User: How does a small helical protein grip a surface where greasy side chains lie among charged ones? It has to cover the former without stranding the latter away from water. The target here is an archaeal flavin reductase family protein, and the minibinder has 77 residues.

Target: MAKLRGVIDLKVNVSEVHTLLYPRPVVLVSCVDSKGKRNIITLAWSMPVSFTPPMVAISVGFQRESYRMIMESGEFVINIPSSELVKEVLLCGTISGRNFDKFREAGLTAASAKKVRAPIITECLAHLECKVEKTIEAGDHMVFIGRVLEAYAEKNFAERRKDVLLYLGEEKFTTL

Starting binder: SEEERLAALYASLGLDPIPINEAYRKFKEAMARGNATADSVIAGFTPEEREALEQSTEAQVELEREAIEKIKRMKPQ

This is the structural model for those sequences.
């Protein structure tokens, strides 16, 4: 019996199956709770999910401070960082907003959003202001389905798209 | 997992993650349920659990401060 070329595949451990979906765009998700506390988390797990109405999804682990904050507020902002923000992206994905104000620690500037109470991150290239429409438990994460209430970007975003960060796993990043 | 990712990150920064004690784990699990404040969760802890949580939290904050400083000194890419 002849061996089939390419039939012998390497099995991927359960703990690493998500890495087969990398590279993925990196986003900074900002939020605010009822007391005005703000936070940022770094996510590689976001995607568009609807054209009409425009909707996106983010997947947030239950132990993240922003999980509680987004459940409470029903709002979040997706901010699109450029490669200039790699350290800030890493920092926001490393430390907990329970103990630190990540805007201050990362040197990122909060500004008022147009339709939601959560702030935008002014250093980012683009912003999607979202209202939570549905939540779906998926193992150890909550998937937030957000309706996009407002979206805007730098005038030159088409040229800057090549500078958007892509996550490769293992805290490694690239651009187009 | 997120815990595995963070452990690998801390190792790459030359930092040893602090072992999570049972009180810290219990607190994180209660907070993850999403319908409780930190104060309300802590109110249900014994004095021994509160002391253990405080010690673990202080150690974690100091570890995160060290991580911030190392990240700020990292070279791009």
């Amino acid at each position: 019996m002849a061996k089939l070329r390419g039939v012998i595949d390497l099995k991927v451990n359960v703990s690493e199956v998500h890495t087969l979906l990398y590279p993925r765009p990196v986003v900074l998700v900002s939020c605010v709770d009822s007391k005005g506390k703000r936070n940022i988390i770094t996510l590689a797990w976001s995607m568009p999910v609807s054209f009409t109405p425009p909707m996106v999804a983010i997947s947030v682990g239950f132990q993240r401070e922003s999980y509680r904050m987004i459940m409470e507020s029903g709002e979040f902002v997706i901010n699109i960082p450029s490669s200039e923000l790699v350290k800030e992206v890493l920092l926001c994905g490393t430390i907990s907003g329970r103990n630190f104000d990540k805007f201050r620690e990362a040197g990122l500037t909060a500004a008022s959003a147009k339709k939601v109470r959560a702030p935008i991150i002014t250093e980012c290239l683009a912003h999607l202001e979202c209202k939570v429409e549905k939540t779906i438990e998926a193992g150890d994460h909550m998937v937030f389905i957000g309706r996009v209430l407002e979206a805007y970007a730098e005038k030159n975003f088409a040229e800057r798209r090549k500078d958007v960060l892509l996550y490769l796993g293992e805290e490694k990043f690239t651009t187009l | 997992s997120e815990e595995e990712r963070l452990a690998a990150l801390y190792a790459s920064l030359g930092l040893d993650p602090i072992p999570i004690n049972e009180a810290y784990r219990k607190f994180k699990e209660a907070m993850a349920r999403g319908n409780a404040t930190a104060d309300s969760v802590i109110a249900g802890f014994t004095p021994e659990e509160r002391e253990a949580l405080e010690q673990s939290t202080e150690a974690q904050v100091e570890l995160e401060r060290e991580a911030i400083e190392k990240i700020k000194r990292m070279k791009p890419q």

Advisor: All structures and binding effects here are computed, not measured. The binder starts with helix 1 against target G93, T94 and E171, helix 2 near target Q63 and R98, and helix 4 along the target stretch from K87 to E105. Each candidate makes substitutions in the running best and is compared with it.

User: Binder Y10, in helix 1, rests against target T94. What does Y10N do?

Advisor: The candidate is far less likely to bind, by the model, and has no reliable placement. Asparagine is probably too small and polar to replace the ring's cover over T94.

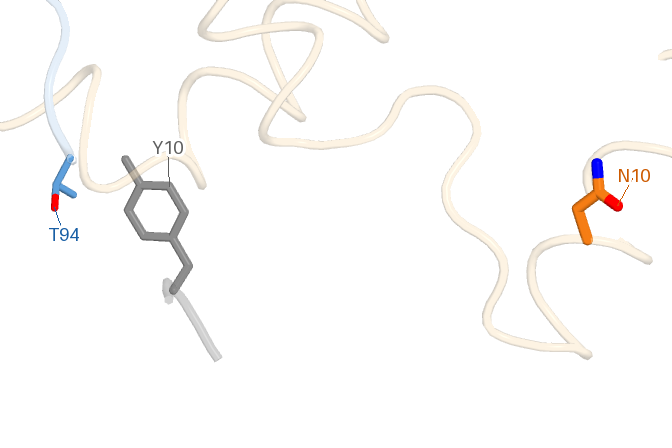
Y10N, overlaid on the earlier pose beside target T94, with the old side chain gray, the new one orange and target residues blue. These views use one predicted model apiece and draw its polar contacts as dashes; some don't hold up in repeat predictions, and the text doesn't count them.

User: K28, in helix 2, leans on target Q63. How about K28P?

Advisor: It is predicted to weaken binding greatly, leaving the pose uncertain. Proline lacks the backbone NH that a helix needs, so it likely distorts helix 2.

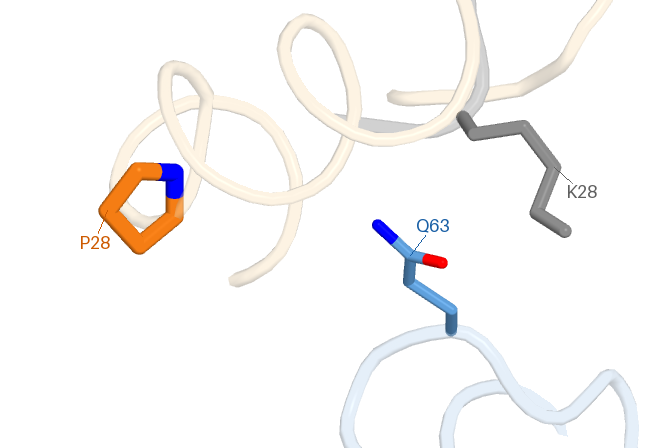
K28P, overlaid on the earlier pose, with target Q63.

User: Q60, in helix 4, has no lasting contact with the target. And Q60E?

Advisor: The modelled interaction gets stronger, and this becomes the running best. E60 forms a salt bridge with target R98 and a hydrogen bond to N99, so complementary charge is the likely gain. Meanwhile binder F27 loses touch with R98, and binder K28 now lies near that like charge.

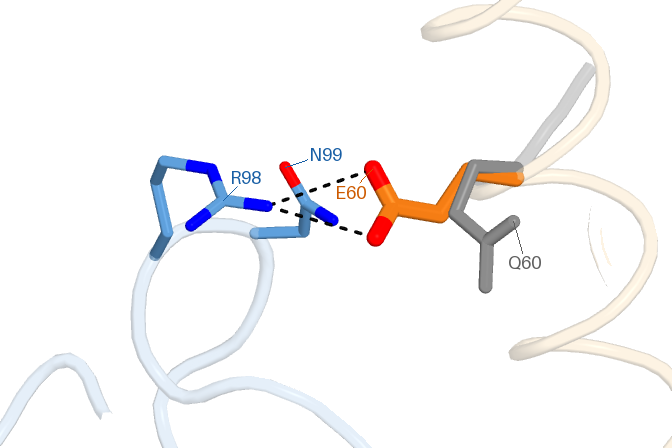
Q60E with target R98 and N99.

User: M31, in helix 2, only grazes target R68. What comes of M31L?

Advisor: It ranks about the same and is not kept. Leucine just brushes target F62 instead, suggesting that neither side chain contributes much.

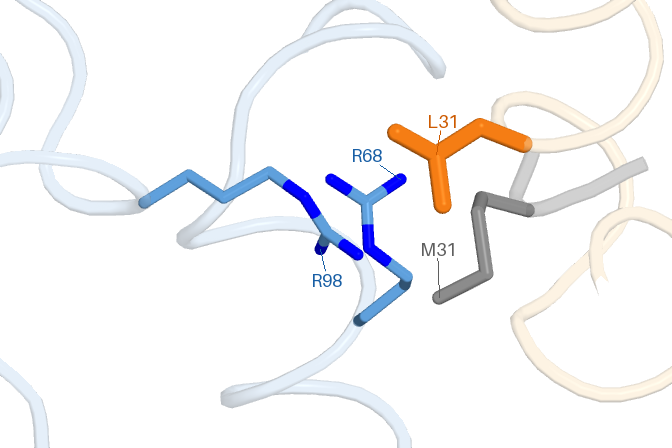
M31L with target R68 and R98.

User: E64, in helix 4, lies against target I95 and F100 and hydrogen-bonds to N99 and the S96 backbone. What about E64R?

Advisor: The modelled interface deteriorates severely, and no dependable pose emerges. Arginine is longer, oppositely charged and unable to accept hydrogen bonds as glutamate does, which probably makes it a poor fit for this loop.

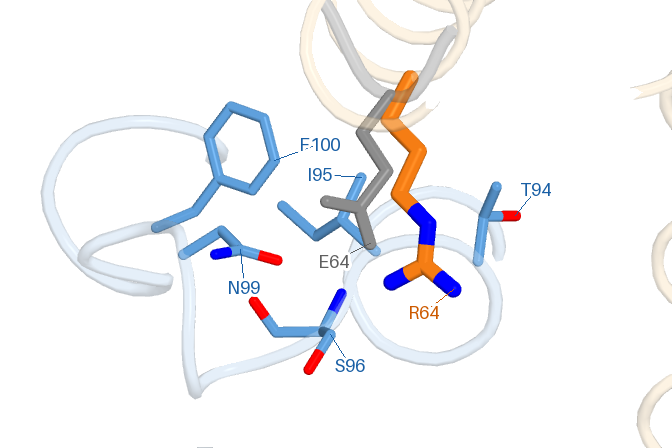
E64R with target T94, I95, S96, N99 and F100.

User: Take K28R+E60D+R65I. K28 sits by target Q63 and R98, E60 pairs with R98 and N99, and R65, in helix 4, touches F100.

Advisor: This ranks far lower, with no trustworthy arrangement. Aspartate may fall short of R98, and arginine keeps a positive charge near it, but no single substitution can be blamed.

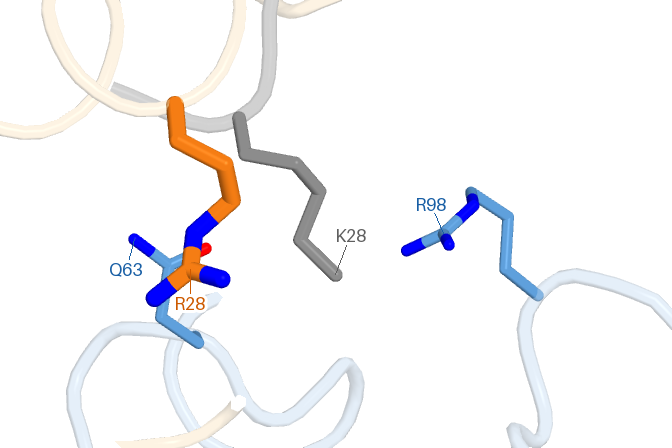
K28R, overlaid on the earlier pose, with target Q63 and R98.

User: What if K28G removes that side chain beside target Q63 and R98?

Advisor: Binding is predicted to weaken. The binder shifts, leaving G28 faintly touching target Y67, R68 and M71. Binder E2 gains a salt bridge to target R64, but binder L9 leaves T94 and E171. Glycine's flexibility may loosen helix 2.

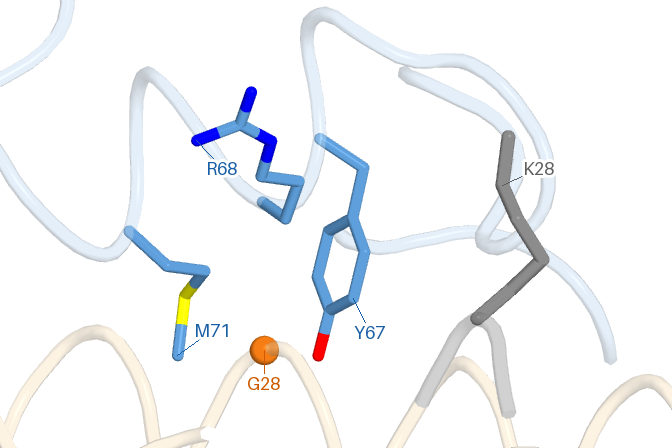
K28G, with the old binder overlaid on the new pose, near target Y67, R68 and M71.

User: Consider K28L+I71V+K72R. Besides the K28 contacts, helix 4's I71 nestles against target K87, L90, L91 and T94, while K72 makes backbone hydrogen bonds with K87 and E105.

Advisor: Predicted binding is essentially unchanged, so the running best stays. L28 finds no steady partner, the smaller V71 loses T94, and R72 adds a salt bridge to E105. Gains and losses may cancel.

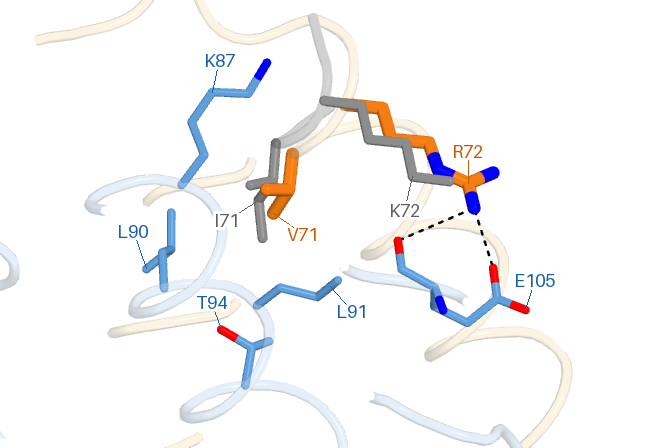
I71V+K72R with target K87, L90, L91, T94 and E105.

User: And L9R+K28Q+K72H? L9, in helix 1, touches target T94 and E171, with K28 and K72 as before.

Advisor: The candidate is about as likely to bind, by the model, and is set aside. R9 keeps those contacts, adding a salt bridge to E171 and a hydrogen bond to the G93 backbone. Q28 skims Q63 and R98, and H72 retains the backbone bonds. Binder I71 slips off T94, perhaps offsetting the additions.

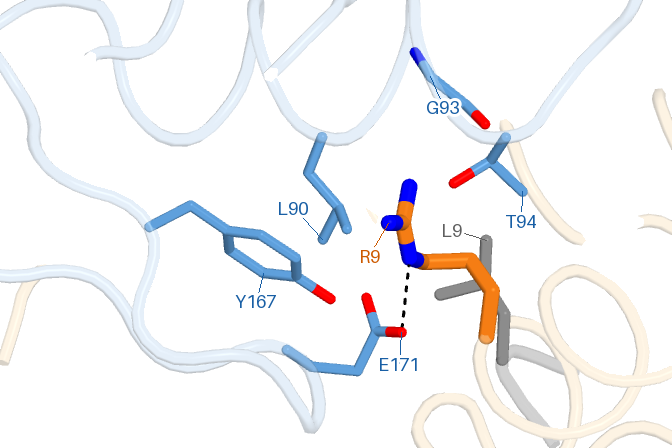
L9R with target L90, G93, T94, Y167 and E171.

User: L13, in helix 1, has no steady target partner. What happens with L13P?

Advisor: The modelled interaction gets much weaker. P13 meets target W45 in a shifted pose, while binder R5 loses G93 and binder L9 loses T94 and E171. Proline probably disrupts the helix that presents them.

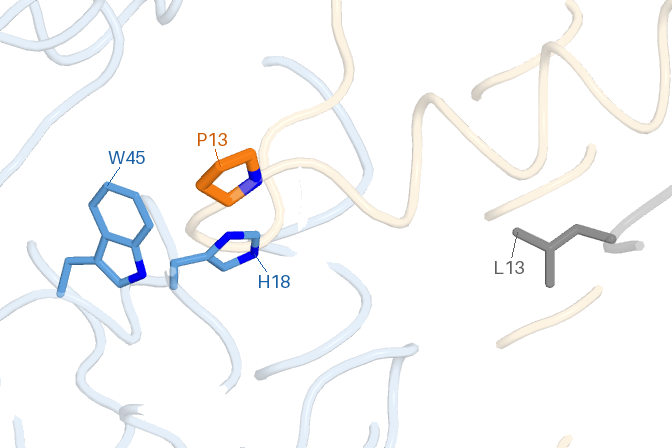
L13P, with the old binder overlaid on the new pose, near target H18 and W45.

User: I42, in helix 3, also makes no regular contact. How does I42A fare?

Advisor: Its rank hardly moves, and it is not adopted. Alanine likewise stays clear of the target, which may explain the indifference.

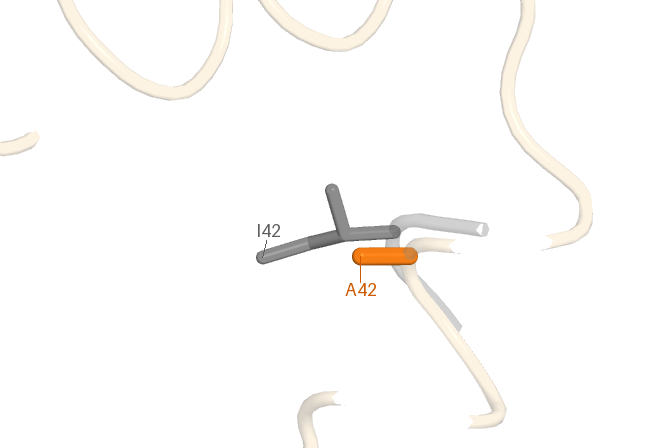
I42A, with no target residue close enough to draw.

User: Y24, in helix 2, lightly brushes target R98. What about Y24R?

Advisor: The candidate ranks much lower. R24 holds no steady contact, the pose moves, and helix 1 loses contacts with target G93, T94 and E171. Repulsion from R98 is plausible, as is loss of the ring's support within the binder.

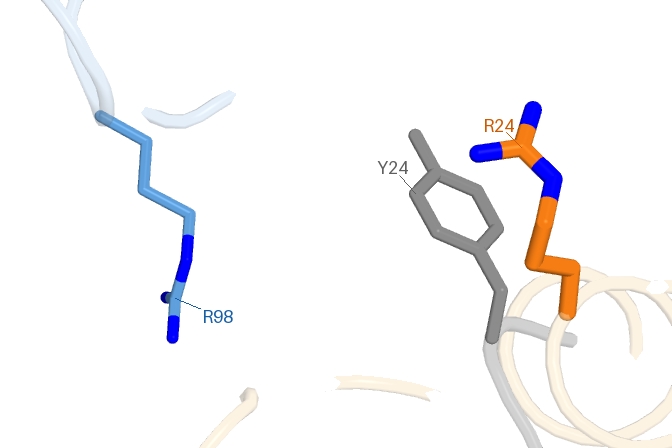
Y24R with target R98.

User: How about L9I+K28L+V61I? L9 touches target T94 and E171, K28 neighbors Q63 and R98, and V61, in helix 4, touches N99.

Advisor: The modelled interface improves, making this the running best. I9 keeps the same partners, L28 settles against R98, and I61 reaches F100 as well as N99. Binder E2 also pairs with target R64. Relieving repulsion and adding nonpolar contact could both help, though the credit cannot be divided.

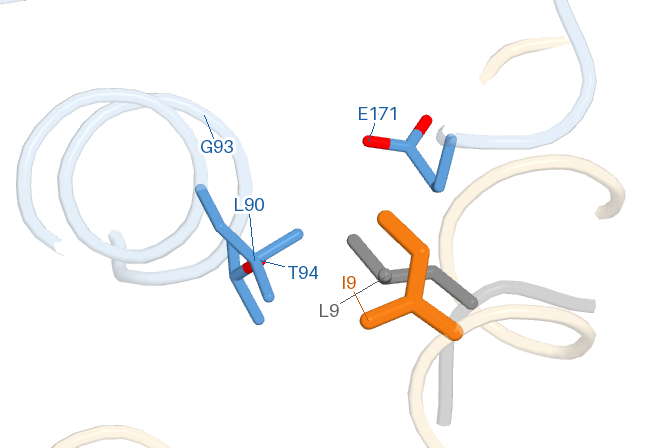
L9I with target L90, G93, T94 and E171.

User: A67, in helix 4, has no persistent target contact. What does A67G do?

Advisor: The modelled interaction stays about level, and alanine is retained. Glycine makes no steady contact either, and the helix apparently tolerates it here.

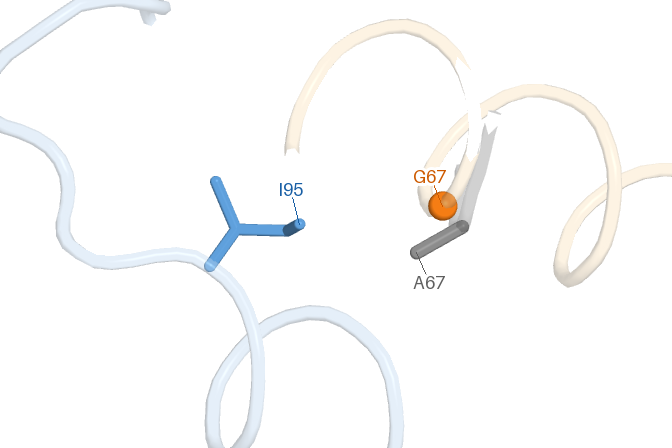
A67G with target I95.

User: F45 sits in a binder loop without a steady target contact. And F45M?

Advisor: It is predicted to strengthen binding and joins the running best. M45 has no steady contact either. Elsewhere, binder A32 meets target Y67 and binder K72 rests on E105, while binder I71 leaves K87. The effect may be indirect, as the contacts offer no clear explanation.

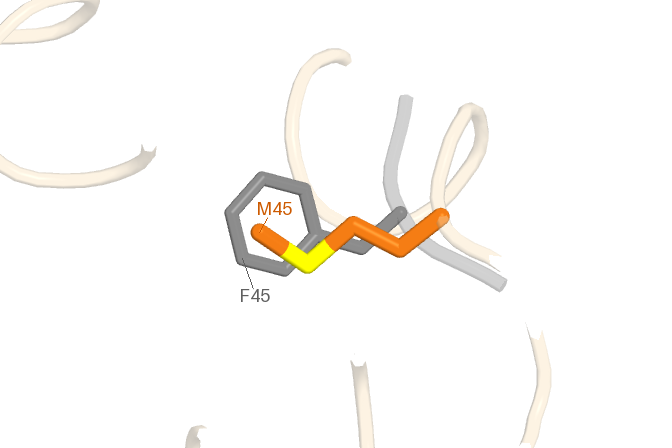
F45M, with no target residue near enough to show.

User: E64 touches target I95 and F100 and hydrogen-bonds to S96 and N99. What follows from E64S?

Advisor: This candidate is less likely to bind, by the model. Serine still touches I95 and F100, but the hydrogen bonds vanish, as does binder E60's bond to N99. Since arginine also fares poorly here, glutamate's particular reach and carboxylate seem to matter.

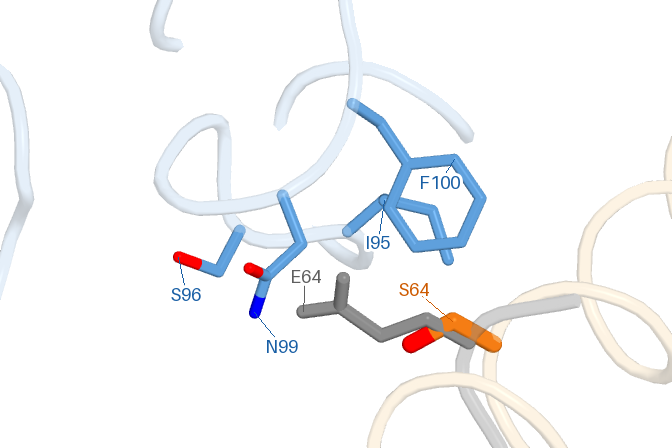
E64S with target I95, S96, N99 and F100.

User: What about I9L+R25L+K72R? I9 touches target T94 and E171, helix 2's R25 grazes Q63, and K72 has a backbone bond to K87 and a salt bridge to E105.

Advisor: It ranks lower and is dropped. L9 and R72 keep the same partners, while L25 has no steady one. These small differences neither explain the decline nor single out a cause.

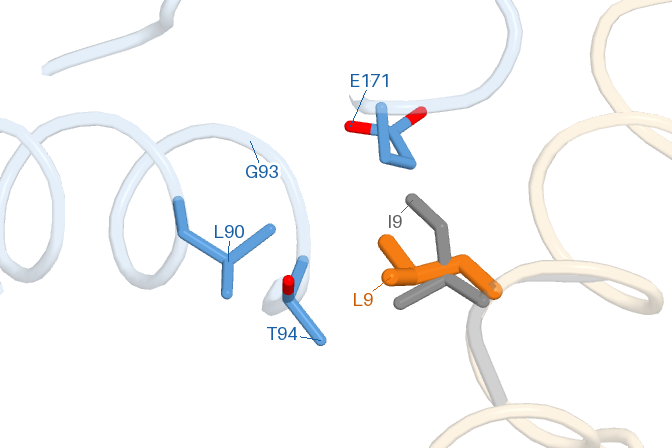
I9L with target L90, G93, T94 and E171.

User: Which design comes out best overall?

Advisor: The one carrying L9I+K28L+Q60E+V61I+F45M. It ranks far higher than the start, and its interface is predicted with confidence.

Final binder: SEEERLAAIYASLGLDPIPINEAYRKFLEAMARGNATADSVIAGMTPEEREALEQSTEAEIELEREAIEKIKRMKPQ

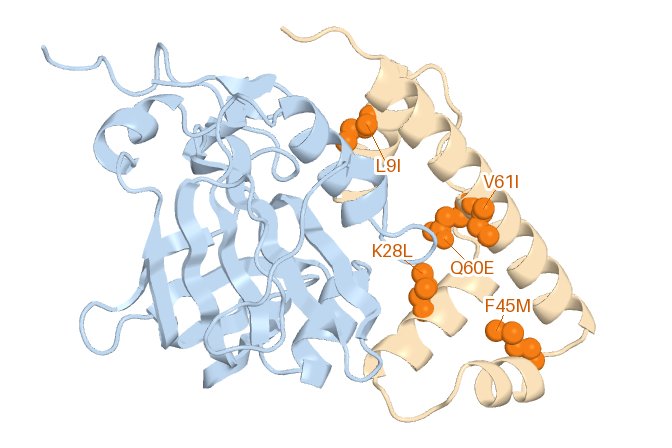
The final complex, with the target pale blue, the binder pale orange and side chains that differ from the start as orange spheres.

User: So what does this target want from a binder?

Advisor: The predictions favor glutamates at binder positions 60 and 64, the first pairing with target R98 and the second hydrogen-bonding to S96 and N99. They also favor tyrosine at binder 10 over target T94, and tyrosine at binder 24 beside R98.

Around these, the best model places nonpolar binder side chains: I9 on target T94, L28 on R98, I61 and I68 on F100, and I71 on L90 and L91. Binder E2, R5 and K72 meet the opposite charges of target R64, E171 and E105. None of these is tested in isolation, so their individual worth is less certain. Methionine at binder 45 is favored for unclear reasons.

The predictions argue against proline in helices 1 and 2, glycine at binder 28, asparagine at 10, arginine at 24, and either shortening glutamate 64 to serine or reversing its charge.